# Reading a Helical Binder Against an ABC Transporter ATPase

The target is an ABC-2 type transport system ATP-binding protein from *Actinophytocola*, possibly one domain of it. Proteins of this family use ATP to power transport across membranes.

Target: MPLIETTALEKRYDNRVTALADLTFAIEPGVVGLVGVNGAGKSTLIKLALGLLEPTGGQVRVLGLDPIADGDRVRARVGYMPEHDCLPPDMIAAEFVTHMARVSGLPKAMARERASETLRHVGLYEERYRRIGGYSTGMKQRVKLAQALVHDPELLLLDEPTNGLDPAGRRAMLDLVHRIGTDFGISVVVCSHLLGEIERICTSLVAIDAGRLLRSATLDSMTQARDMLMLEIDENAEALSAALTQQGLEVRADKRVLLVRMDDEDVYDRIRDTIADLDLSLHRLERQRHQVADLFRDLPEGAVHV

The site combines a greasy helical patch (F96, H99, M100, V103), a positive corner (R102, K108), a loop from P82 to M91 with acidic and proline-rich stretches, and a pocket around K47, L52, R75 and Y80.

The binder is a 66-residue minibinder with two helices joined by a loop. Helix 1 lies along the 85–91 loop and the greasy patch; helix 2 runs from V103 to H84.

Starting binder: KELIKKILKMMKKMFMKMMMMFLKKTTKKRRSSSNNDDDDDDKDITRKMQKLFLLFQILVEEIYEE

Computed backbone of the complex, before any changes:
Amino acid sequence: MPLIETTALEKRYDNRVTALADLTFAIEPGVVGLVGVNGAGKSTLIKLALGLLEPTGGQVRVLGLDPIADGDRVRARVGYMPEHDCLPPDMIAAEFVTHMARVSGLPKAMARERASETLRHVGLYEERYRRIGGYSTGMKQRVKLAQALVHDPELLLLDEPTNGLDPAGRRAMLDLVHRIGTDFGISVVVCSHLLGEIERICTSLVAIDAGRLLRSATLDSMTQARDMLMLEIDENAEALSAALTQQGLEVRADKRVLLVRMDDEDVYDRIRDTIADLDLSLHRLERQRHQVADLFRDLPEGAVHV
Amino acid sequence: KELIKKILKMMKKMFMKMMMMFLKKTTKKRRSSSNNDDDDDDKDITRKMQKLFLLFQILVEEIYEE
Repeated sequence: MPLIETTALEKRYDNRVTALADLTFAIEPGVVGLVGVNGAGKSTLIKLALGLLEPTGGQVRVLGLDPIADGDRVRARVGYMPEHDCLPPDMIAAEFVTHMARVSGLPKAMARERASETLRHVGLYEERYRRIGGYSTGMKQRVKLAQALVHDPELLLLDEPTNGLDPAGRRAMLDLVHRIGTDFGISVVVCSHLLGEIERICTSLVAIDAGRLLRSATLDSMTQARDMLMLEIDENAEALSAALTQQGLEVRADKRVLLVRMDDEDVYDRIRDTIADLDLSLHRLERQRHQVADLFRDLPEGAVHV
Repeated sequence: KELIKKILKMMKKMFMKMMMMFLKKTTKKRRSSSNNDDDDDDKDITRKMQKLFLLFQILVEEIYEE
């Protein structure tokens, strides 16, 4: 079941700003990177998913529910970590998270216990009785994450969770997000403008720009992009593609260029034998090792950052 | 930007005071009158407060977007 599913989703603000245009995709369970530059539509999608904004056209479903018609049920099952400091600086962290647990419906005693447990999970147990205003940026990020988790959601929406952190803090936050996704059965959508930073922890990636889907890549696609042979031949690329596919090789063809997955070293020999059997002219053979970012290489310049 | 920070600090204080008053009101209601209808009313109020907190978070995000 998809976490978030959009169908021809459109959102236009007031006068002339189109934030989402004909957006159709689905997000599967796991740790999902939603990648795009600021202004690409990520925040609008979050608002629509939380039922805090109505679409101009199309549909969005979250955990199988309509966030407009079933908004209370969606919001009870989804946690949201905003990018910026929304925290009360004069309040003690334990008090704040306890209040958020009470807002979710827990009695006082259970809310205090849940808040303490949640703060331990995000690494703020020893500091939980300090005022939030005295926290570092990294500690504030962890409080934001705690308030998003305290009502025990099935899905987390994290907006730029590493922003403002030093390199060690960014790594620690990403490791924490990864553990939440792998150990607690909670699916996570990480909104970021930095593909290279978040790709390590993600099971899939979705890139958007100017309110449109650019690319979607699952774990299988990300794995398959790593070791490819590139073949350039004159003509009859379709004949070669068909012959190699019949041998069980994974092949992608575009006119005079074929990309063949290199699962083991004998793939090279099978390709050369097949080319000889078909009496084709090979202009170029090149072994390519690609990063996950290469799946997004033919996107418009500046749409994502690696 | 200093004016924006002052406004945000005031908004955070006002919202937290409102939330605290709401939480006190629901606790007092449970103690003073307890029948099955009170539980349904408490769930509706809780759901409204959850939505309001999310709207507050979104408002803060929109102020930063300038």

Nothing here has been measured in the lab: structures and outcomes alike are computed.

## The greasy patch and the E83–H84 loop

Is the L23A + F53L + E61M candidate predicted to bind the target more strongly than the start? In the binder, L23 packs on the target's H99 and R102, F53 fills space against F96 and M100, and E61 hydrogen-bonds to H84 and to the backbone of E83 and H84. No, it is predicted to bind much more weakly, so the start remains the current lead. The model settles on no clear placement, so new contacts can't be read. Methionine's lack of charge and hydrogen-bonding groups at 61 may contribute.

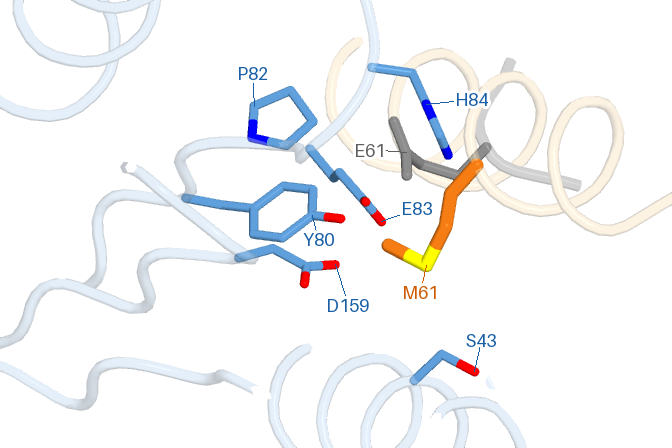
Close-up of E61M, with the old side chain gray, the new one orange and the target's residues, including Y80, E83 and H84, blue. Here and below, any dashes link polar atoms that lie close in one sampled model; the text follows the consensus of the predictions, so the two can differ.

Would ordering K12F + Q50M + K51L + E65F give a better binder than the current lead? K12 forms a salt bridge with the target's D85, Q50 touches V103, K51 packs on L52 and R75, and E65 only grazes S43. No, a worse binder is expected, and the lead stays. F12 still packs on C86 and L87 and adds P88, M50 keeps V103, L51 keeps only R75, and F65 merely brushes G39. A plausible reason is that uncharged phenylalanine cannot replace lysine's salt bridge to D85.

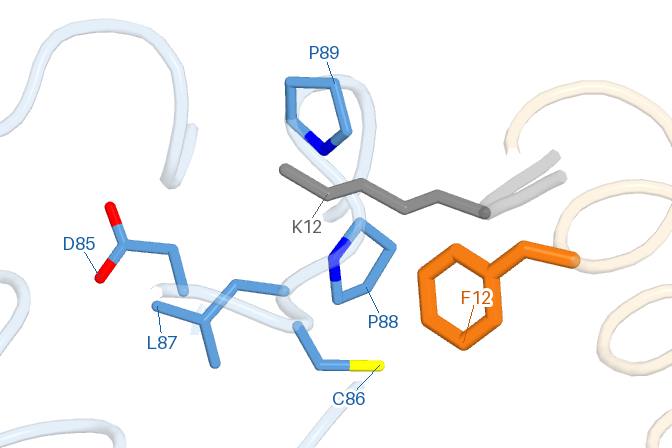
Close-up of K12F beside the target's D85, C86, L87, P88 and P89.

How would you tag T46L + I58Q + E61M: better, worse or tie? T46 packs on the target's V103 and S104, I58 on K47 and Y80, and E61 makes the hydrogen bonds already described. Worse, by a wide predicted margin; the lead is unchanged. Again no dependable placement emerges. Perhaps polar glutamine suits the spot held by greasy I58 poorly, but the three mutations cannot be separated.

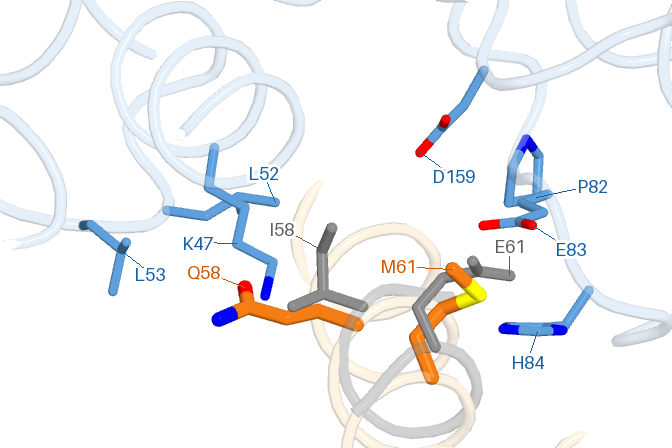
Close-up of E61M and I58Q, with the target's K47, L52, P82, E83 and H84 among the residues drawn.

## The middle of helix 2

Is T46L + R47L + F53H + I58G likely to be harmful to binding? T46 touches the target's V103 and S104, R47 lies on D72, F53 on F96 and M100, and I58 on K47 and Y80. Yes, likely harmful by prediction, and the lead holds. H53 and L47 keep their predecessors' contacts, while L46 makes only marginal ones and G58 hardly reaches K47. Glycine has no side chain to pack on Y80, which probably costs something.

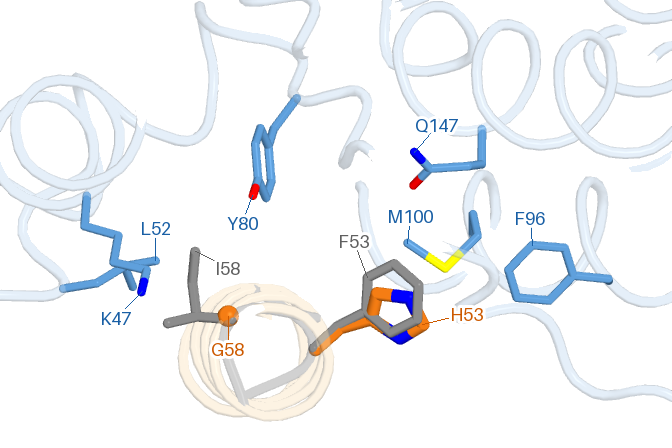
Close-up of F53H and I58G near the target's K47, Y80, F96 and M100.

Is M20N + K51Q + Q57K + I58W predicted to bind more strongly? M20 packs on the target's H99, K51 on L52 and R75, Q57 on Y80, P82 and C86, and I58 on K47 and Y80. No, it appears to bind far more weakly in the model, so nothing carries forward. The placement is too uncertain to give contacts. Tryptophan's extra bulk at 58 may be hard to accommodate, though any of the four could matter.

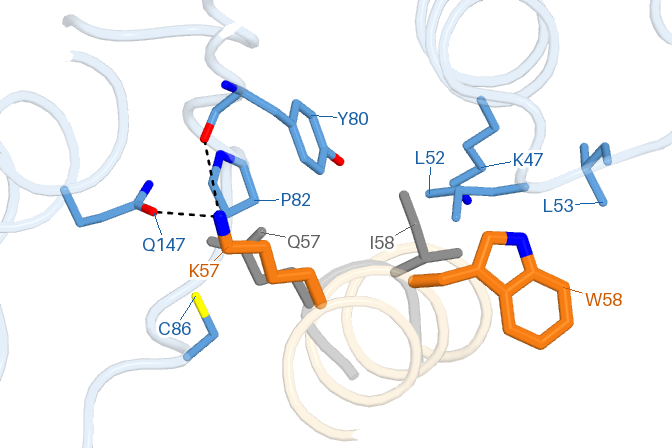
Close-up of Q57K and I58W around the target's K47, Y80, P82 and C86.

## The R102 corner and the far end of helix 2

Would ordering T27D + S32R + E61D give a better binder than the current lead? T27 hydrogen-bonds to the target's R102, S32 has no steady contact, and E61 holds H84 and the backbone of E83 and H84. Yes, a better binder is predicted, and all three mutations carry forward into the new lead. D27 forms salt bridges with R102 and K108. D61 keeps the backbone bonds and gains one to Y80; R32 still touches nothing steadily. The negative charge at 27 beside two positive residues is a likely contributor, but no test isolates it.

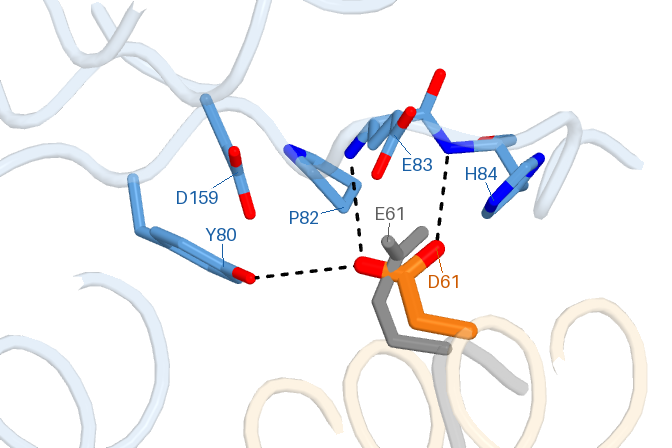
Close-up of E61D with the target's Y80, P82, E83, H84 and D159.

How would you tag Q50F + L55F + E62Q + Y64F? In the lead, Q50 packs on the target's V103, L55 on L52, and Y64 on H84, while E62 forms a salt bridge with K47. Worse, and predicted to be far so; the lead stands. F50 reaches R75, V103 and H151, and F55 and F64 keep their contacts, but Q62 only grazes K47. Losing the charge pairing at 62 is one likely cost.

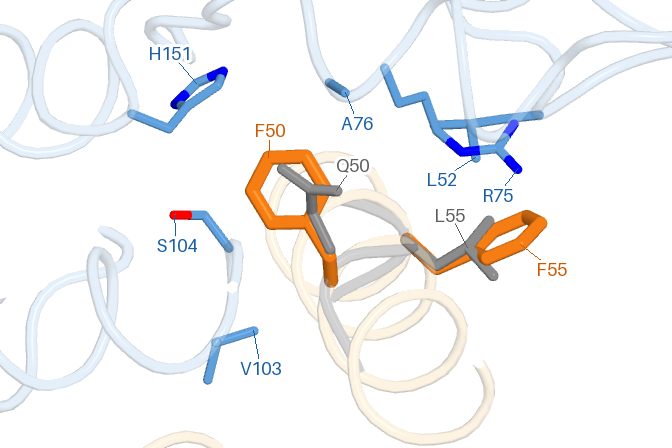
Close-up of Q50F and L55F near the target's L52, R75, V103 and H151.

Is R47Y + F53L + Y64F likely to be harmful? R47 rests on the target's D72, F53 on F96 and M100, and Y64 on H84. Yes, likely very harmful according to the model, so the lead is kept. Y47 and F64 hold their old contacts; L53 keeps M100 but loses F96. Q57 even gains a hydrogen bond to Q147. These modest changes don't explain so large a predicted drop.

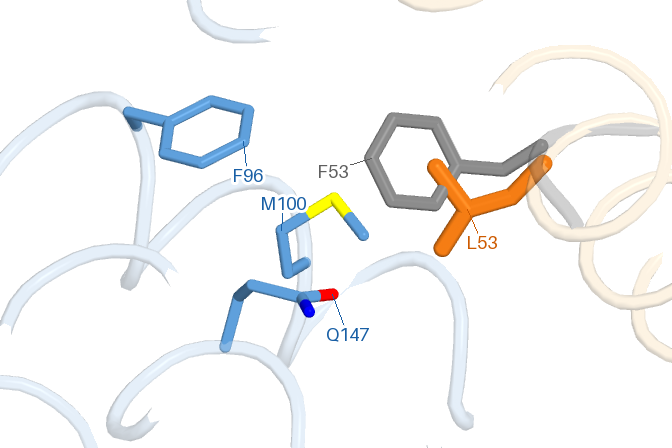
Close-up of F53L beside the target's F96, M100 and Q147.

Is the K51L + Q57I + Y64F candidate predicted to bind more strongly? K51 packs on the target's L52 and R75, Q57 on Y80, P82 and C86, and Y64 on H84. No, it is expected to bind far more weakly, and the lead is unchanged. I57 and F64 retain their contacts, while L51 loses L52. Elsewhere, D61 loses its hydrogen bond to the backbone of E83, which may be part of the cost.

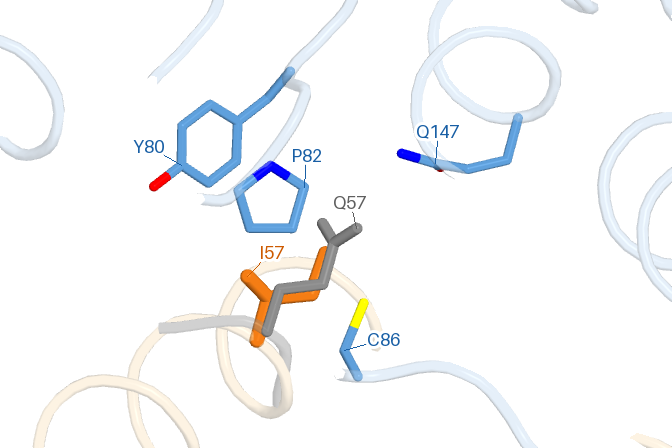
Close-up of Q57I against the target's Y80, P82, C86 and Q147.

## Both helices together

Would ordering K13S + L23M + Q57E give a better binder? K13 now only brushes the target's D90, L23 packs on H99 and R102, and Q57 sits on Y80, P82 and C86. No, a much worse binder is predicted; the lead remains. No reliable placement shows the new contacts. A full charge at 57, against largely uncharged neighbors, may be unwelcome.

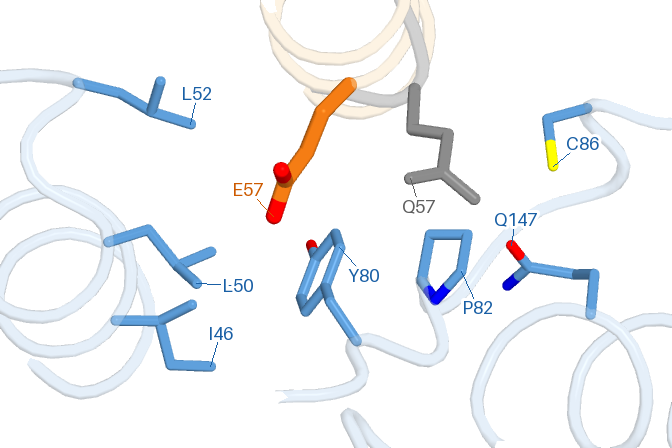
Close-up of Q57E, the variant laid onto the earlier design's pose, with the target's Y80, P82 and C86 among the residues drawn.

How would you tag Q50T + K51W + L55W? Q50 touches the target's V103, K51 packs on L52 and R75, and L55 on L52. Worse, again by a large predicted margin, with the lead untouched. The model cannot place this candidate firmly. Two bulky tryptophans near L52 may crowd the site, but the contacts cannot confirm it.

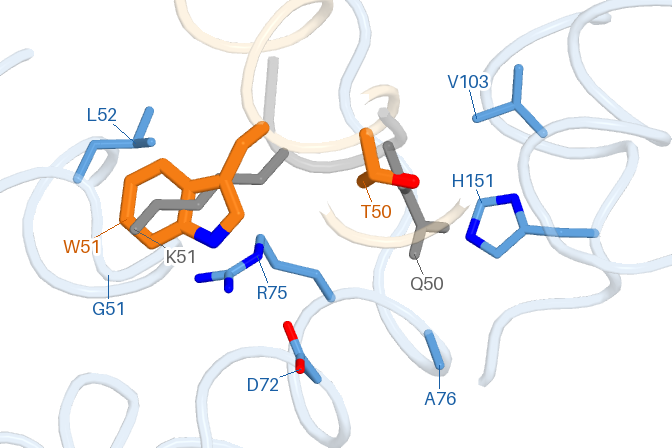
Close-up of K51W and Q50T near the target's L52, D72, R75 and V103.

Is M19V + F53L + D61L + Y64K likely to be harmful? M19 packs on the target's H99, M100 and V103, F53 on F96 and M100, and Y64 on H84; D61 hydrogen-bonds to Y80 and the E83–H84 backbone. Yes, likely very harmful in the prediction, so the lead persists. Its placement is unresolved. Leucine cannot make D61's side-chain hydrogen bonds, a probable part of the loss.

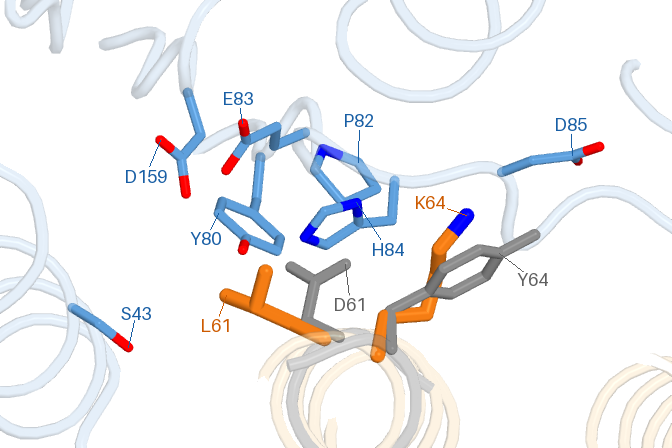
Close-up of D61L and Y64K around the target's Y80, E83, H84 and D159.

Is M16F + F53E + D61Y + E65T predicted to bind more strongly? M16 packs on the target's P88, M91 and F96, F53 on F96 and M100, D61 holds the E83–H84 backbone, and E65 lies near like-charged E83. No, it appears far weaker by prediction, and the lead continues. No trustworthy contacts emerge. Placing a charge at 53, beside greasy F96 and M100, is a plausible problem.

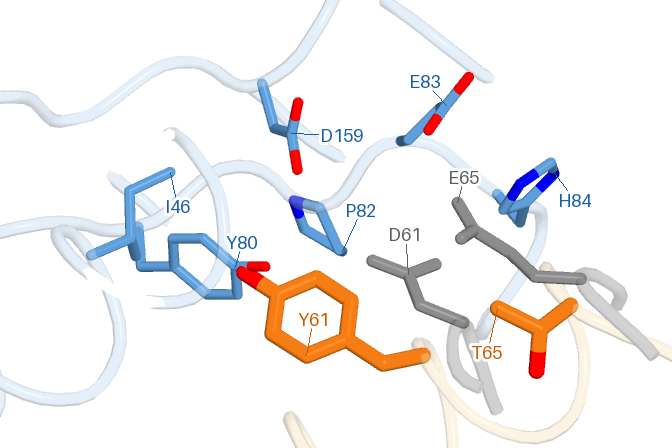
Close-up of D61Y and E65T, the variant laid onto the earlier design's pose, with the target's Y80, P82, E83 and H84 among the residues drawn.

Would ordering M16E + M19H + M20Y give a better binder? All three methionines line helix 1: M16 meets the target's P88, M91 and F96, M19 meets H99, M100 and V103, and M20 meets H99. No, a far worse binder is predicted; the lead stays. E16 barely reaches M91, H19 binds H99 but loses M100 and V103, and Y20 has no steady contact. Charged glutamate is probably a poor substitute for greasy methionine here.

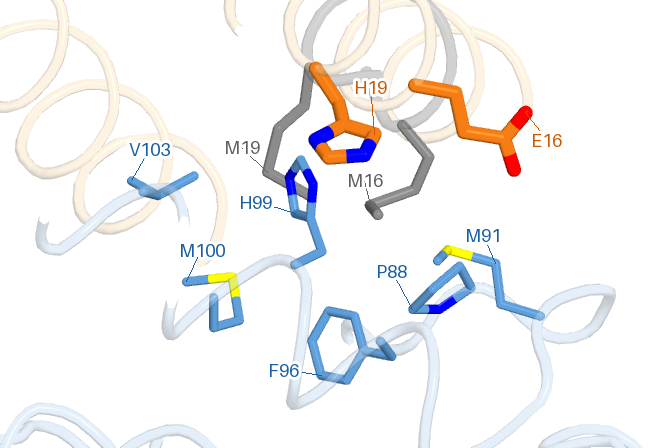
Close-up of M16E and M19H with the target's P88, M91, F96, H99, M100 and V103.

How would you tag K13Y + D27V + D61Q? K13 brushes the target's D90, D27 forms salt bridges with R102 and K108, and D61 bonds to Y80 and the E83–H84 backbone. Worse, the model predicts, so the lead is retained. Y13 still only brushes D90, V27 just grazes R102, and Q61 keeps the H84 backbone bond but not E83's. Losing the negative charge at 27 likely hurts.

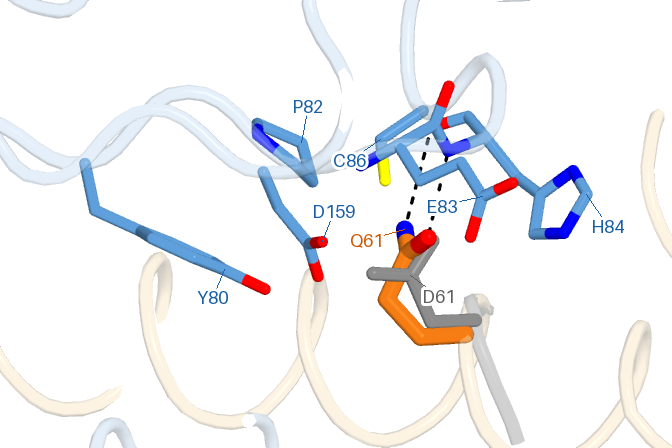
Close-up of D61Q beside the target's Y80, P82, E83, H84 and D159.

Is Q50F + F53H + Q57M + E65D likely to be harmful? Q50 packs on the target's V103, F53 on F96 and M100, and Q57 on Y80, P82 and C86, while E65 sits near E83. No, likely beneficial by prediction, and all four mutations join the new lead. F50 spreads over R75, V103, S104 and H151; H53 bonds to H99; M57 keeps Q57's contacts; D65 bonds to H84. The H53–H99 bond, absent when histidine was tried here before, may help, but the four arrive together.

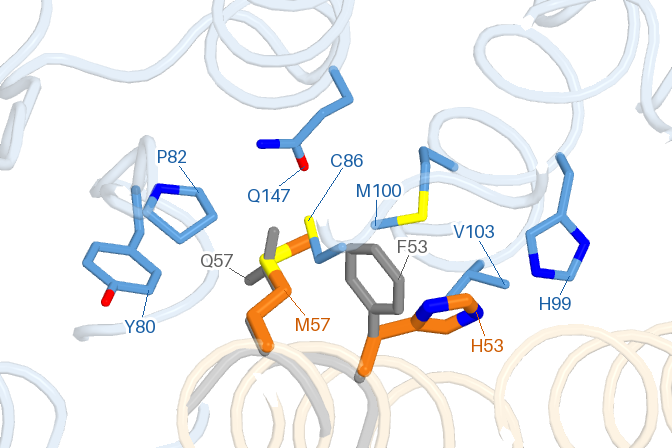
Close-up of Q57M and F53H near the target's Y80, P82, C86, H99, M100 and V103.

This last lead is the overall best, predicted to be far better than the start.

Final binder: KELIKKILKMMKKMFMKMMMMFLKKTDKKRRRSSNNDDDDDDKDITRKMFKLHLLFMILVDEIYDE

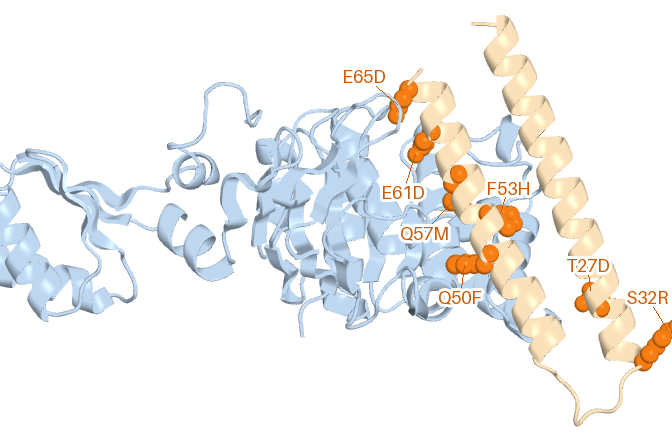
The whole final complex, target pale blue and binder pale orange, with the side chains that differ from the start as orange spheres.

## What this target wants from a binder

The predictions favor a greasy face on helix 1: keep methionine at 16, 19 and 20 against the target's F96–V103 patch, although M19 loses its contacts there in the final model. Lysine at 12 suits D85, and an acid at 27 suits R102.

On helix 2, they favor an acid at 61 to hold the E83–H84 backbone; every uncharged replacement there comes in a weaker candidate. Glutamate at 62 pairs with K47, and isoleucine at 58 fills the space by Y80 better than the glycine, glutamine or tryptophan candidates.

Positions 50, 53 and 57 depend on context. Phenylalanine at 50 and histidine at 53 each appear in both weaker and stronger candidates. At 57, methionine belongs to the best design, while lysine, glutamate and isoleucine all come with large predicted losses. Keeping Y64 and K51 looks prudent, though their replacements were never tested alone.

Best avoided are charges in the greasy patch, lost charge pairs at the rim, and large aromatics crowded around L52.